Student: The target is an HPr-rel-A system PqqD family protein from Alphaproteobacteria: MPDPAYRAAPPGALRVEPLGEVTAIFDRRSVQTHLVVSPMPEILEAMGTGDCDAATLAARLAARFDLDGAADVGAILNERLGELAAMGLVERA

The starting nanobody is: QVQLQESGGGLVQAGGSLRLSCAAAGRTSSIELMGWFRQAPGKEREFVGTMILDEEDPYYADSVKGRFIISRDNAKNTVYLQMNSLKPEDTAVYYCAAGTEIIYGMLSFAYWGQGTQVTVSS

Tutor: All structures and binding changes here are computed, and none is confirmed by measurement.

Student: Numbering each chain sequentially, what happens when the nanobody's CDR3 mutates leucine 107 to phenylalanine and phenylalanine 109 to arginine?

Tutor: The candidate ranks far lower. In the parent, Leu107 and Phe109 rest against target Leu35 and Thr33 and hydrogen-bond to them backbone to backbone, pairing CDR3 with a target strand. The mutant cannot be placed reliably. A charge replacing the ring may disturb this pairing, but either mutation could be responsible.

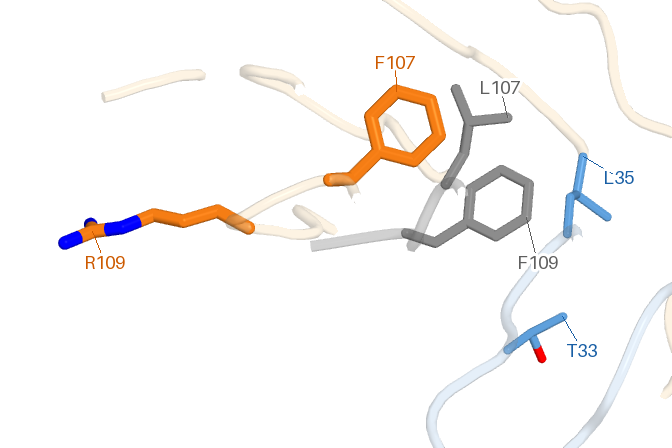
Mutations to Phe107 and Arg109 are overlaid on the parent's pose near target Thr33 and Leu35, with old side chains gray, new ones orange and target residues blue. Each close-up shows one of several predicted models, with close polar atoms joined by dashes; a bond that most other predictions lack is treated as absent in the text.

Student: What about isoleucine 52 to threonine in CDR2, with leucine 107 to glycine?

Tutor: Predicted binding is much weaker, so the parent stays. Both original side chains touch target Leu35, and without them no dependable binding mode emerges. Together the mutations probably strip away too much hydrophobic cover.

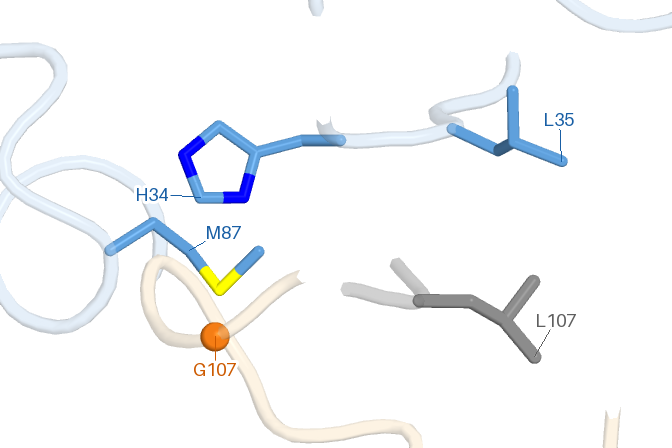
Leucine 107 to glycine is overlaid on the parent's pose beside target His34, Leu35 and Met87.

Student: And tyrosine 59 to phenylalanine, isoleucine 102 to phenylalanine and phenylalanine 109 to valine?

Tutor: That combination falls far behind in the prediction. The parent's CDR2 Tyr59 lies against target Leu19 and Val22, its CDR3 Ile102 against Met87, and its Phe109 against Thr33. The mutant's placement is too uncertain to show which change hurts.

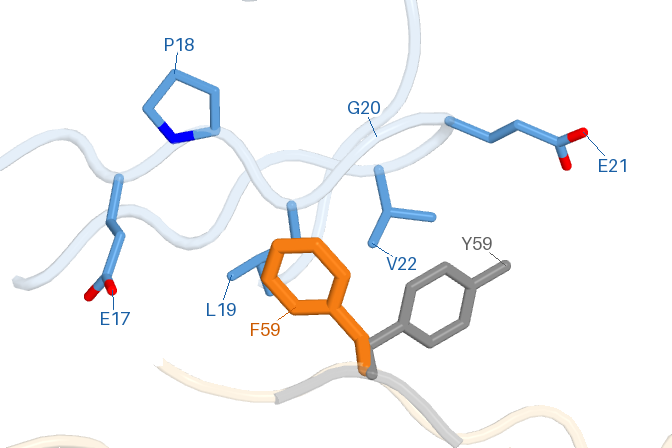
Tyrosine 59 to phenylalanine is overlaid on the parent's pose near target Leu19, Glu21 and Val22.

Student: How does isoleucine 102 to tyrosine fare alone?

Tutor: It ranks about level, and the parent is kept. Ile102 touches Met87 on a target helix, whereas the tyrosine finds no lasting partner. That contact seems dispensable in this setting.

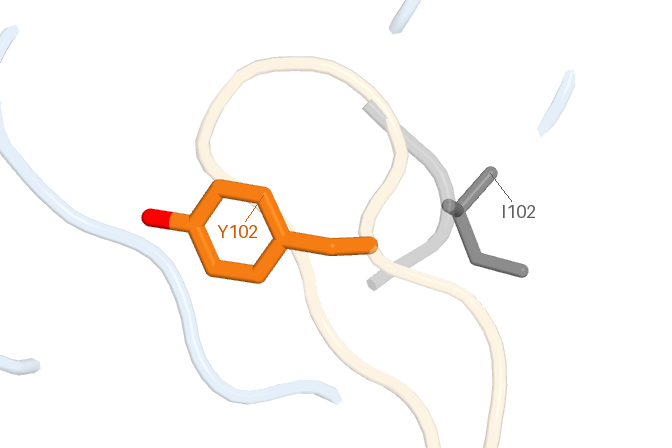
Isoleucine 102 to tyrosine is shown with the parent laid onto the new pose, with no target residue close enough to draw.

Student: What does leucine 107 to tyrosine do?

Tutor: The modelled interaction gets stronger, making this the new parent. Tyr107 keeps both the backbone hydrogen bond and the side-chain contact with target Leu35, while neighbouring Met106 loses touch with target Glu83 and Leu84. A broad ring may cover Leu35 better, though the contacts alone do not explain the gain.

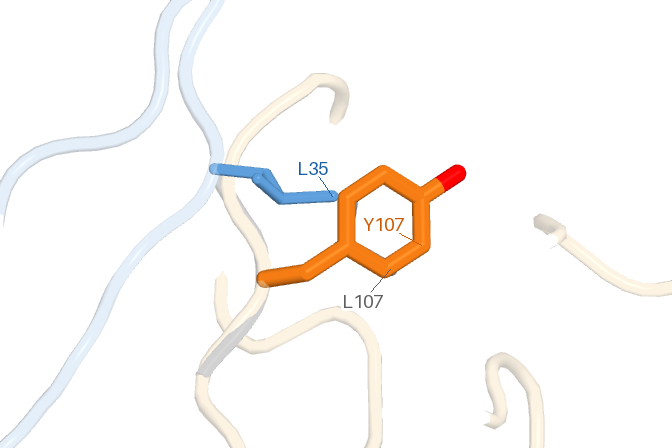
Leucine 107 to tyrosine is shown beside target Leu35.

Student: Suppose CDR2 takes threonine 50 to valine and tyrosine 59 to leucine?

Tutor: This candidate underperforms in silico. Val50 meets target Leu35 as threonine does, but Leu59 retains Val22 and loses Leu19. Elsewhere, binder Phe109 gains target Leu35 and binder Ile102 loses target Met87. Leucine may be too small to span both target loop residues, although its effect is not isolated.

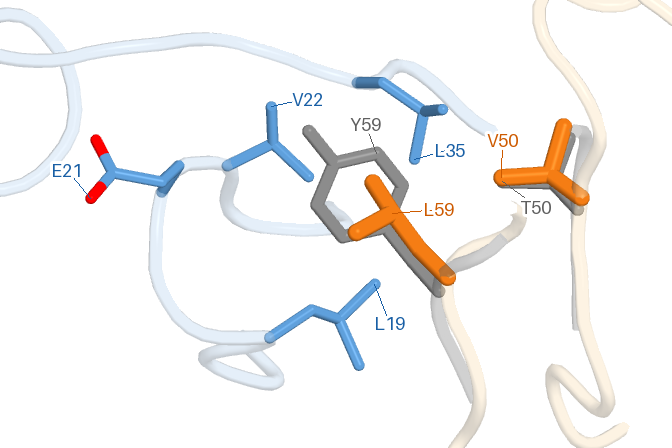
Tyrosine 59 to leucine and threonine 50 to valine appear with target Leu19, Glu21, Val22 and Leu35.

Student: What about glycine 105 to isoleucine in CDR3?

Tutor: It ranks lower than the parent. Gly105 makes a backbone hydrogen bond with target Val37. Isoleucine loses it and only grazes target Leu35, Val36 and Val37, though binder Met106 regains target Glu83. A side chain here plausibly hinders the close approach of the backbones.

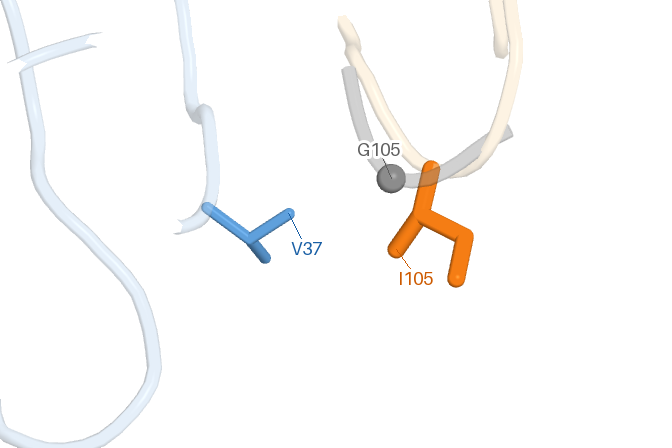
Glycine 105 to isoleucine is shown next to target Val37.

Student: And threonine 50 to arginine with tyrosine 107 to glycine?

Tutor: The modelled interaction gets much weaker. Both parent residues lean on target Leu35, and the mutant has no trustworthy docked arrangement. Putting a long, charged side chain beside that leucine while removing a ring probably spoils its nonpolar surroundings.

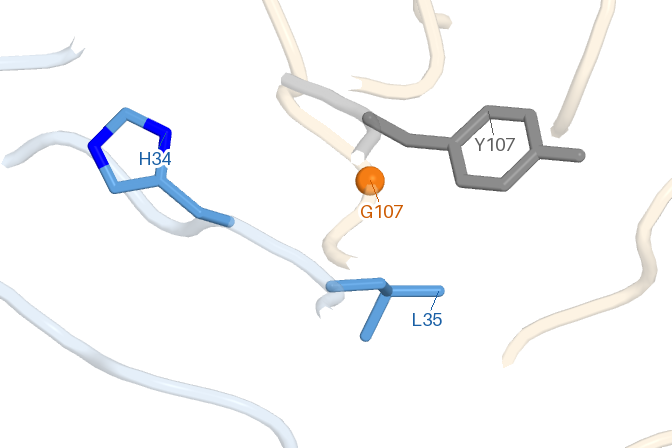
Tyrosine 107 to glycine is overlaid on the parent's pose near target His34 and Leu35.

Student: How about tyrosine 59 to glycine, isoleucine 103 to arginine in CDR3, and tyrosine 107 to phenylalanine?

Tutor: The candidate comes out behind in the prediction. Gly59 loses target Val22 and scarcely reaches Leu19. Arg103 touches target Glu83, as isoleucine does, without forming a salt bridge, and Phe107 preserves the interactions with target Leu35. Binder Phe47 and Met106 gain contacts, but framework Arg45 loses its hydrogen bond to the backbone of target Val31. The missing ring at 59 is a plausible cause, though unproven.

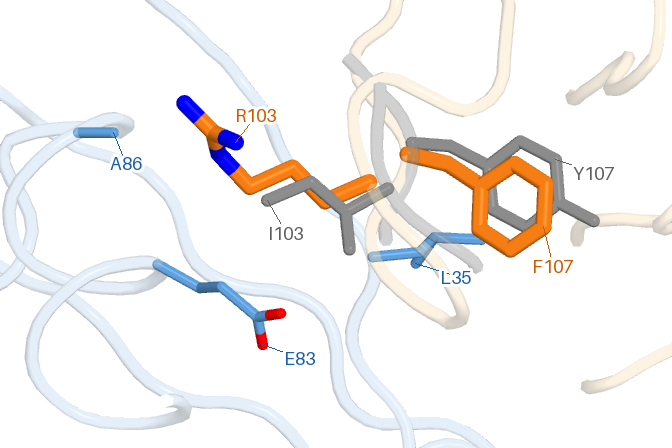
Tyrosine 107 to phenylalanine and isoleucine 103 to arginine appear with target Leu35, Glu83 and Ala86.

Student: What happens with glycine 105 to tryptophan?

Tutor: Predicted binding is weaker. The large ring reaches target Val22 and Val37, but the backbone hydrogen bond to Val37 disappears, as it does with isoleucine. Added hydrophobic contact apparently cannot make up for it.

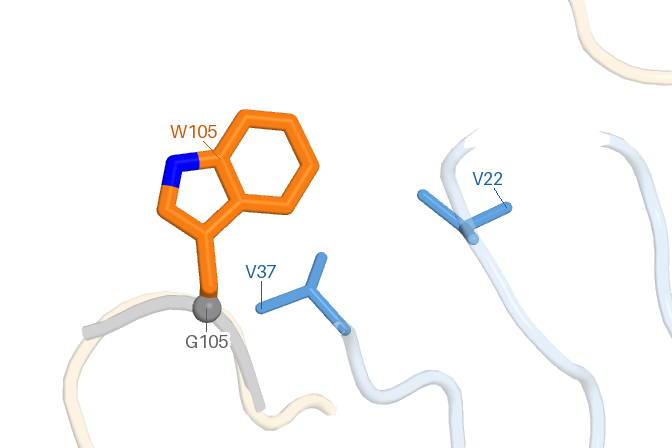
Glycine 105 to tryptophan is shown with target Val22 and Val37.

Student: And methionine 106 to valine, also in CDR3?

Tutor: It outperforms the parent in silico and replaces it. Methionine sits among target Val36, Met40 and Met87, in a hydrophobic pocket between strand and helices. Valine keeps those contacts and adds His34. Binder Tyr104 and Tyr107 also reach target Pro39 and Val37 respectively, although the Arg45 hydrogen bond is lost. Valine's preference for extended backbones may suit the strand pairing.

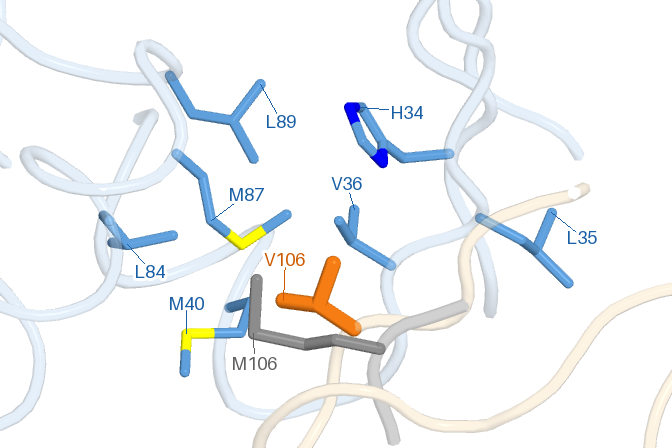
Methionine 106 to valine is shown among target residues including His34, Val36, Met40 and Met87.

Student: What about aspartate 57 to lysine in CDR2, isoleucine 103 to tyrosine and valine 106 to phenylalanine?

Tutor: This candidate ranks higher and becomes the parent. Asp57 has no regular partner, whereas Lys57 forms a salt bridge with target Glu21, to which binder Tyr59 now hydrogen-bonds. Tyr103 keeps isoleucine's contacts with target Glu83 and Met87. Phe106 retains valine's pocket contacts and extends to target Leu84. Nearby, binder Tyr107 trades target Val37 for Leu35, and binder Tyr104 leaves target Pro39. Complementary charge and a fuller pocket could both help, but no mutation can take sole credit.

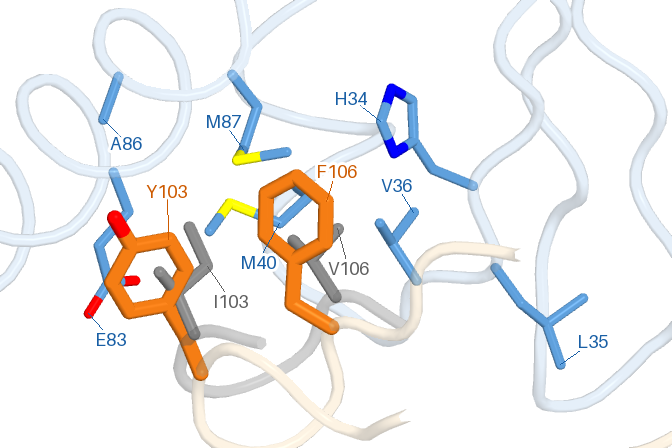
Valine 106 to phenylalanine and isoleucine 103 to tyrosine appear with target residues including Val36, Met40, Glu83 and Met87.

Student: What comes of glutamate 32 to proline in CDR1, with threonine 100 to valine and tyrosine 107 to isoleucine in CDR3?

Tutor: Predicted binding is essentially unchanged, so the parent stays. Positions 32 and 100 have no persistent target contact before or after. Ile107 keeps the backbone hydrogen bond to target Leu35 but loses the side-chain contact, and binder Ile52 also leaves Leu35. Binder Phe109 now touches that leucine and Phe106 reaches target Leu89, which may compensate.

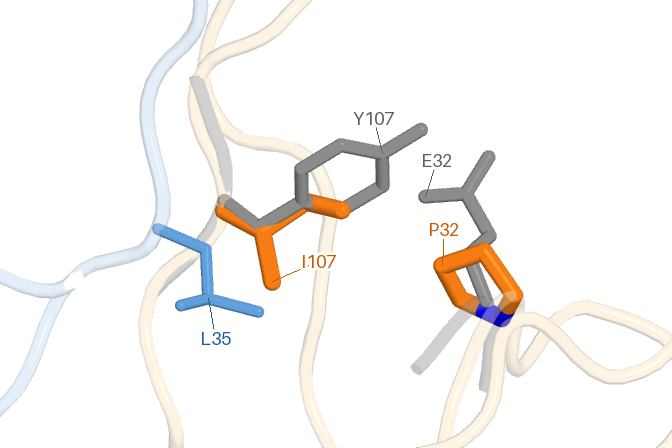
Tyrosine 107 to isoleucine and glutamate 32 to proline are shown with target Leu35.

Student: And tyrosine 103 to glutamate?

Tutor: It underperforms by a wide margin in silico. The ring lying across target Glu83 and Met87 gives way to a negative charge close to Glu83, so repulsion and lost packing probably both contribute. Binder Leu33 also loses target Leu35, while Phe106 gains target Leu89.

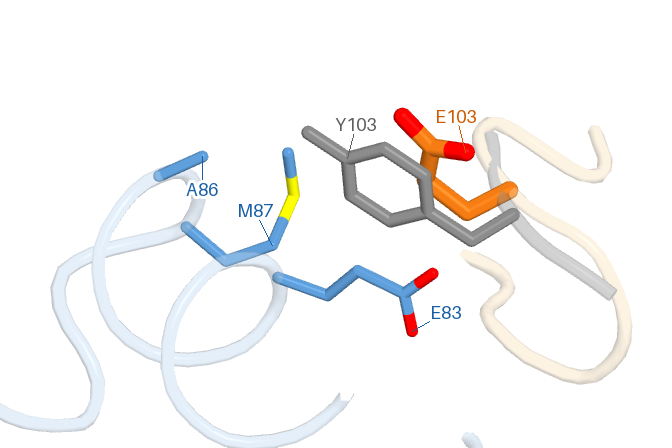
Tyrosine 103 to glutamate is shown near target Glu83, Ala86 and Met87.

Student: What about tyrosine 103 to histidine?

Tutor: Again predicted binding is much weaker. His103 still touches target Glu83 but loses Met87, although binder Phe106 gains target Leu89. With no negative charge introduced, this suggests that hydrophobic contact with the helix matters in itself, and that a smaller, polar ring supplies too little.

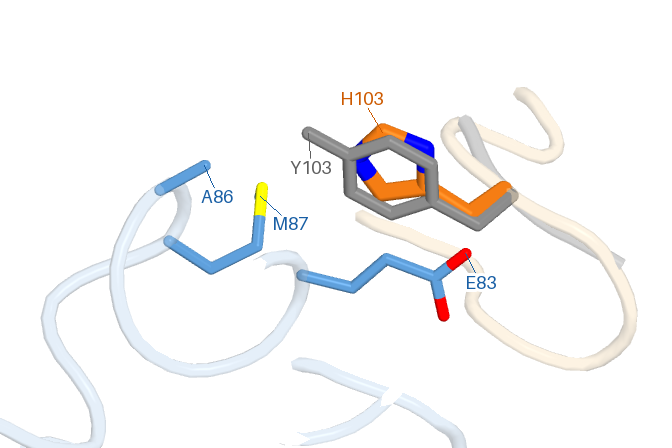
Tyrosine 103 to histidine is shown beside target Glu83, Ala86 and Met87.

Student: How does glutamate 32 to proline fare with isoleucine 102 to tyrosine?

Tutor: The pair comes out ahead in the prediction and is carried forward. Pro32 stays clear of the target, while Tyr102 now maintains isoleucine's contact with target Met87. Binder Tyr103 adds target Ala86, and Phe106 adds target Leu89. CDR3 may sit more snugly against the helix, or proline may stiffen CDR1. Each mutation appears in an earlier candidate that ranks level, so the benefit may depend on context.

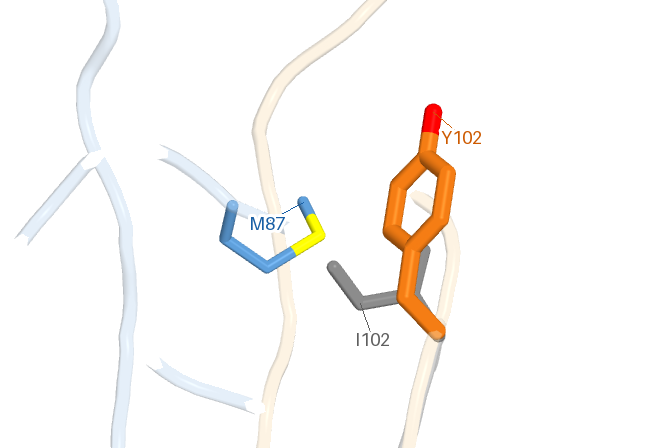
Isoleucine 102 to tyrosine is shown against target Met87.

Student: And tyrosine 103 to phenylalanine?

Tutor: The modelled interaction is about as strong, and the parent is retained. Phenylalanine covers target Glu83, Ala86 and Met87 just as tyrosine does, suggesting that the ring does the work and the hydroxyl adds little.

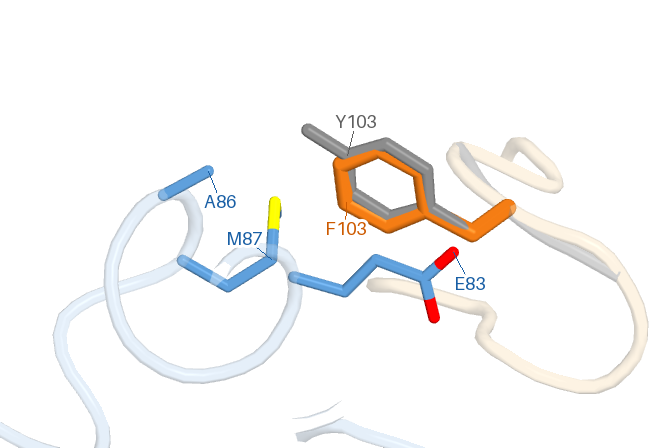
Tyrosine 103 to phenylalanine appears with target Glu83, Ala86 and Met87.

Student: Which design ranks highest overall?

Tutor: The one carrying Pro32, Lys57, Tyr102, Tyr103, Phe106 and Tyr107, which ranks far above the start and has a confidently predicted interface: QVQLQESGGGLVQAGGSLRLSCAAAGRTSSIPLMGWFRQAPGKEREFVGTMILDEEKPYYADSVKGRFIISRDNAKNTVYLQMNSLKPEDTAVYYCAAGTEYYYGFYSFAYWGQGTQVTVSS

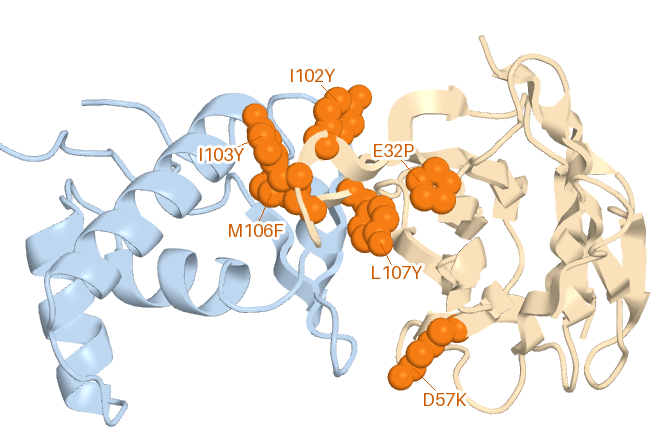
The whole final complex shows the target in pale blue, the binder in pale orange and side chains that differ from the start as orange spheres.

Student: So what does this target want from a binder?

Tutor: The predictions favor a CDR3 that pairs its backbone with the target, through Gly105 to target Val37, Tyr107 to Leu35 and Phe109 to Thr33. Binder Ser108 hydrogen-bonds to target His34, and binder Leu33, Thr50 and Tyr107 cover target Leu35. Position 106 suits a hydrophobic side chain, valine or phenylalanine, in the pocket around target Val36, Met40 and Met87. Position 103 suits tyrosine or phenylalanine against the target helix, with Tyr102 alongside.

At the edges, the favored design holds binder Tyr59 over target Leu19 and Val22, and pairs binder Lys57 with target Glu21 and framework Glu44 with target Arg28.

The predictions argue against bulky residues at 105, and against glutamate or histidine at 103. Shrinking Tyr59, replacing Phe109, putting glycine at 107 or placing arginine at 50 also looks unfavorable, although that evidence comes only from combined mutations.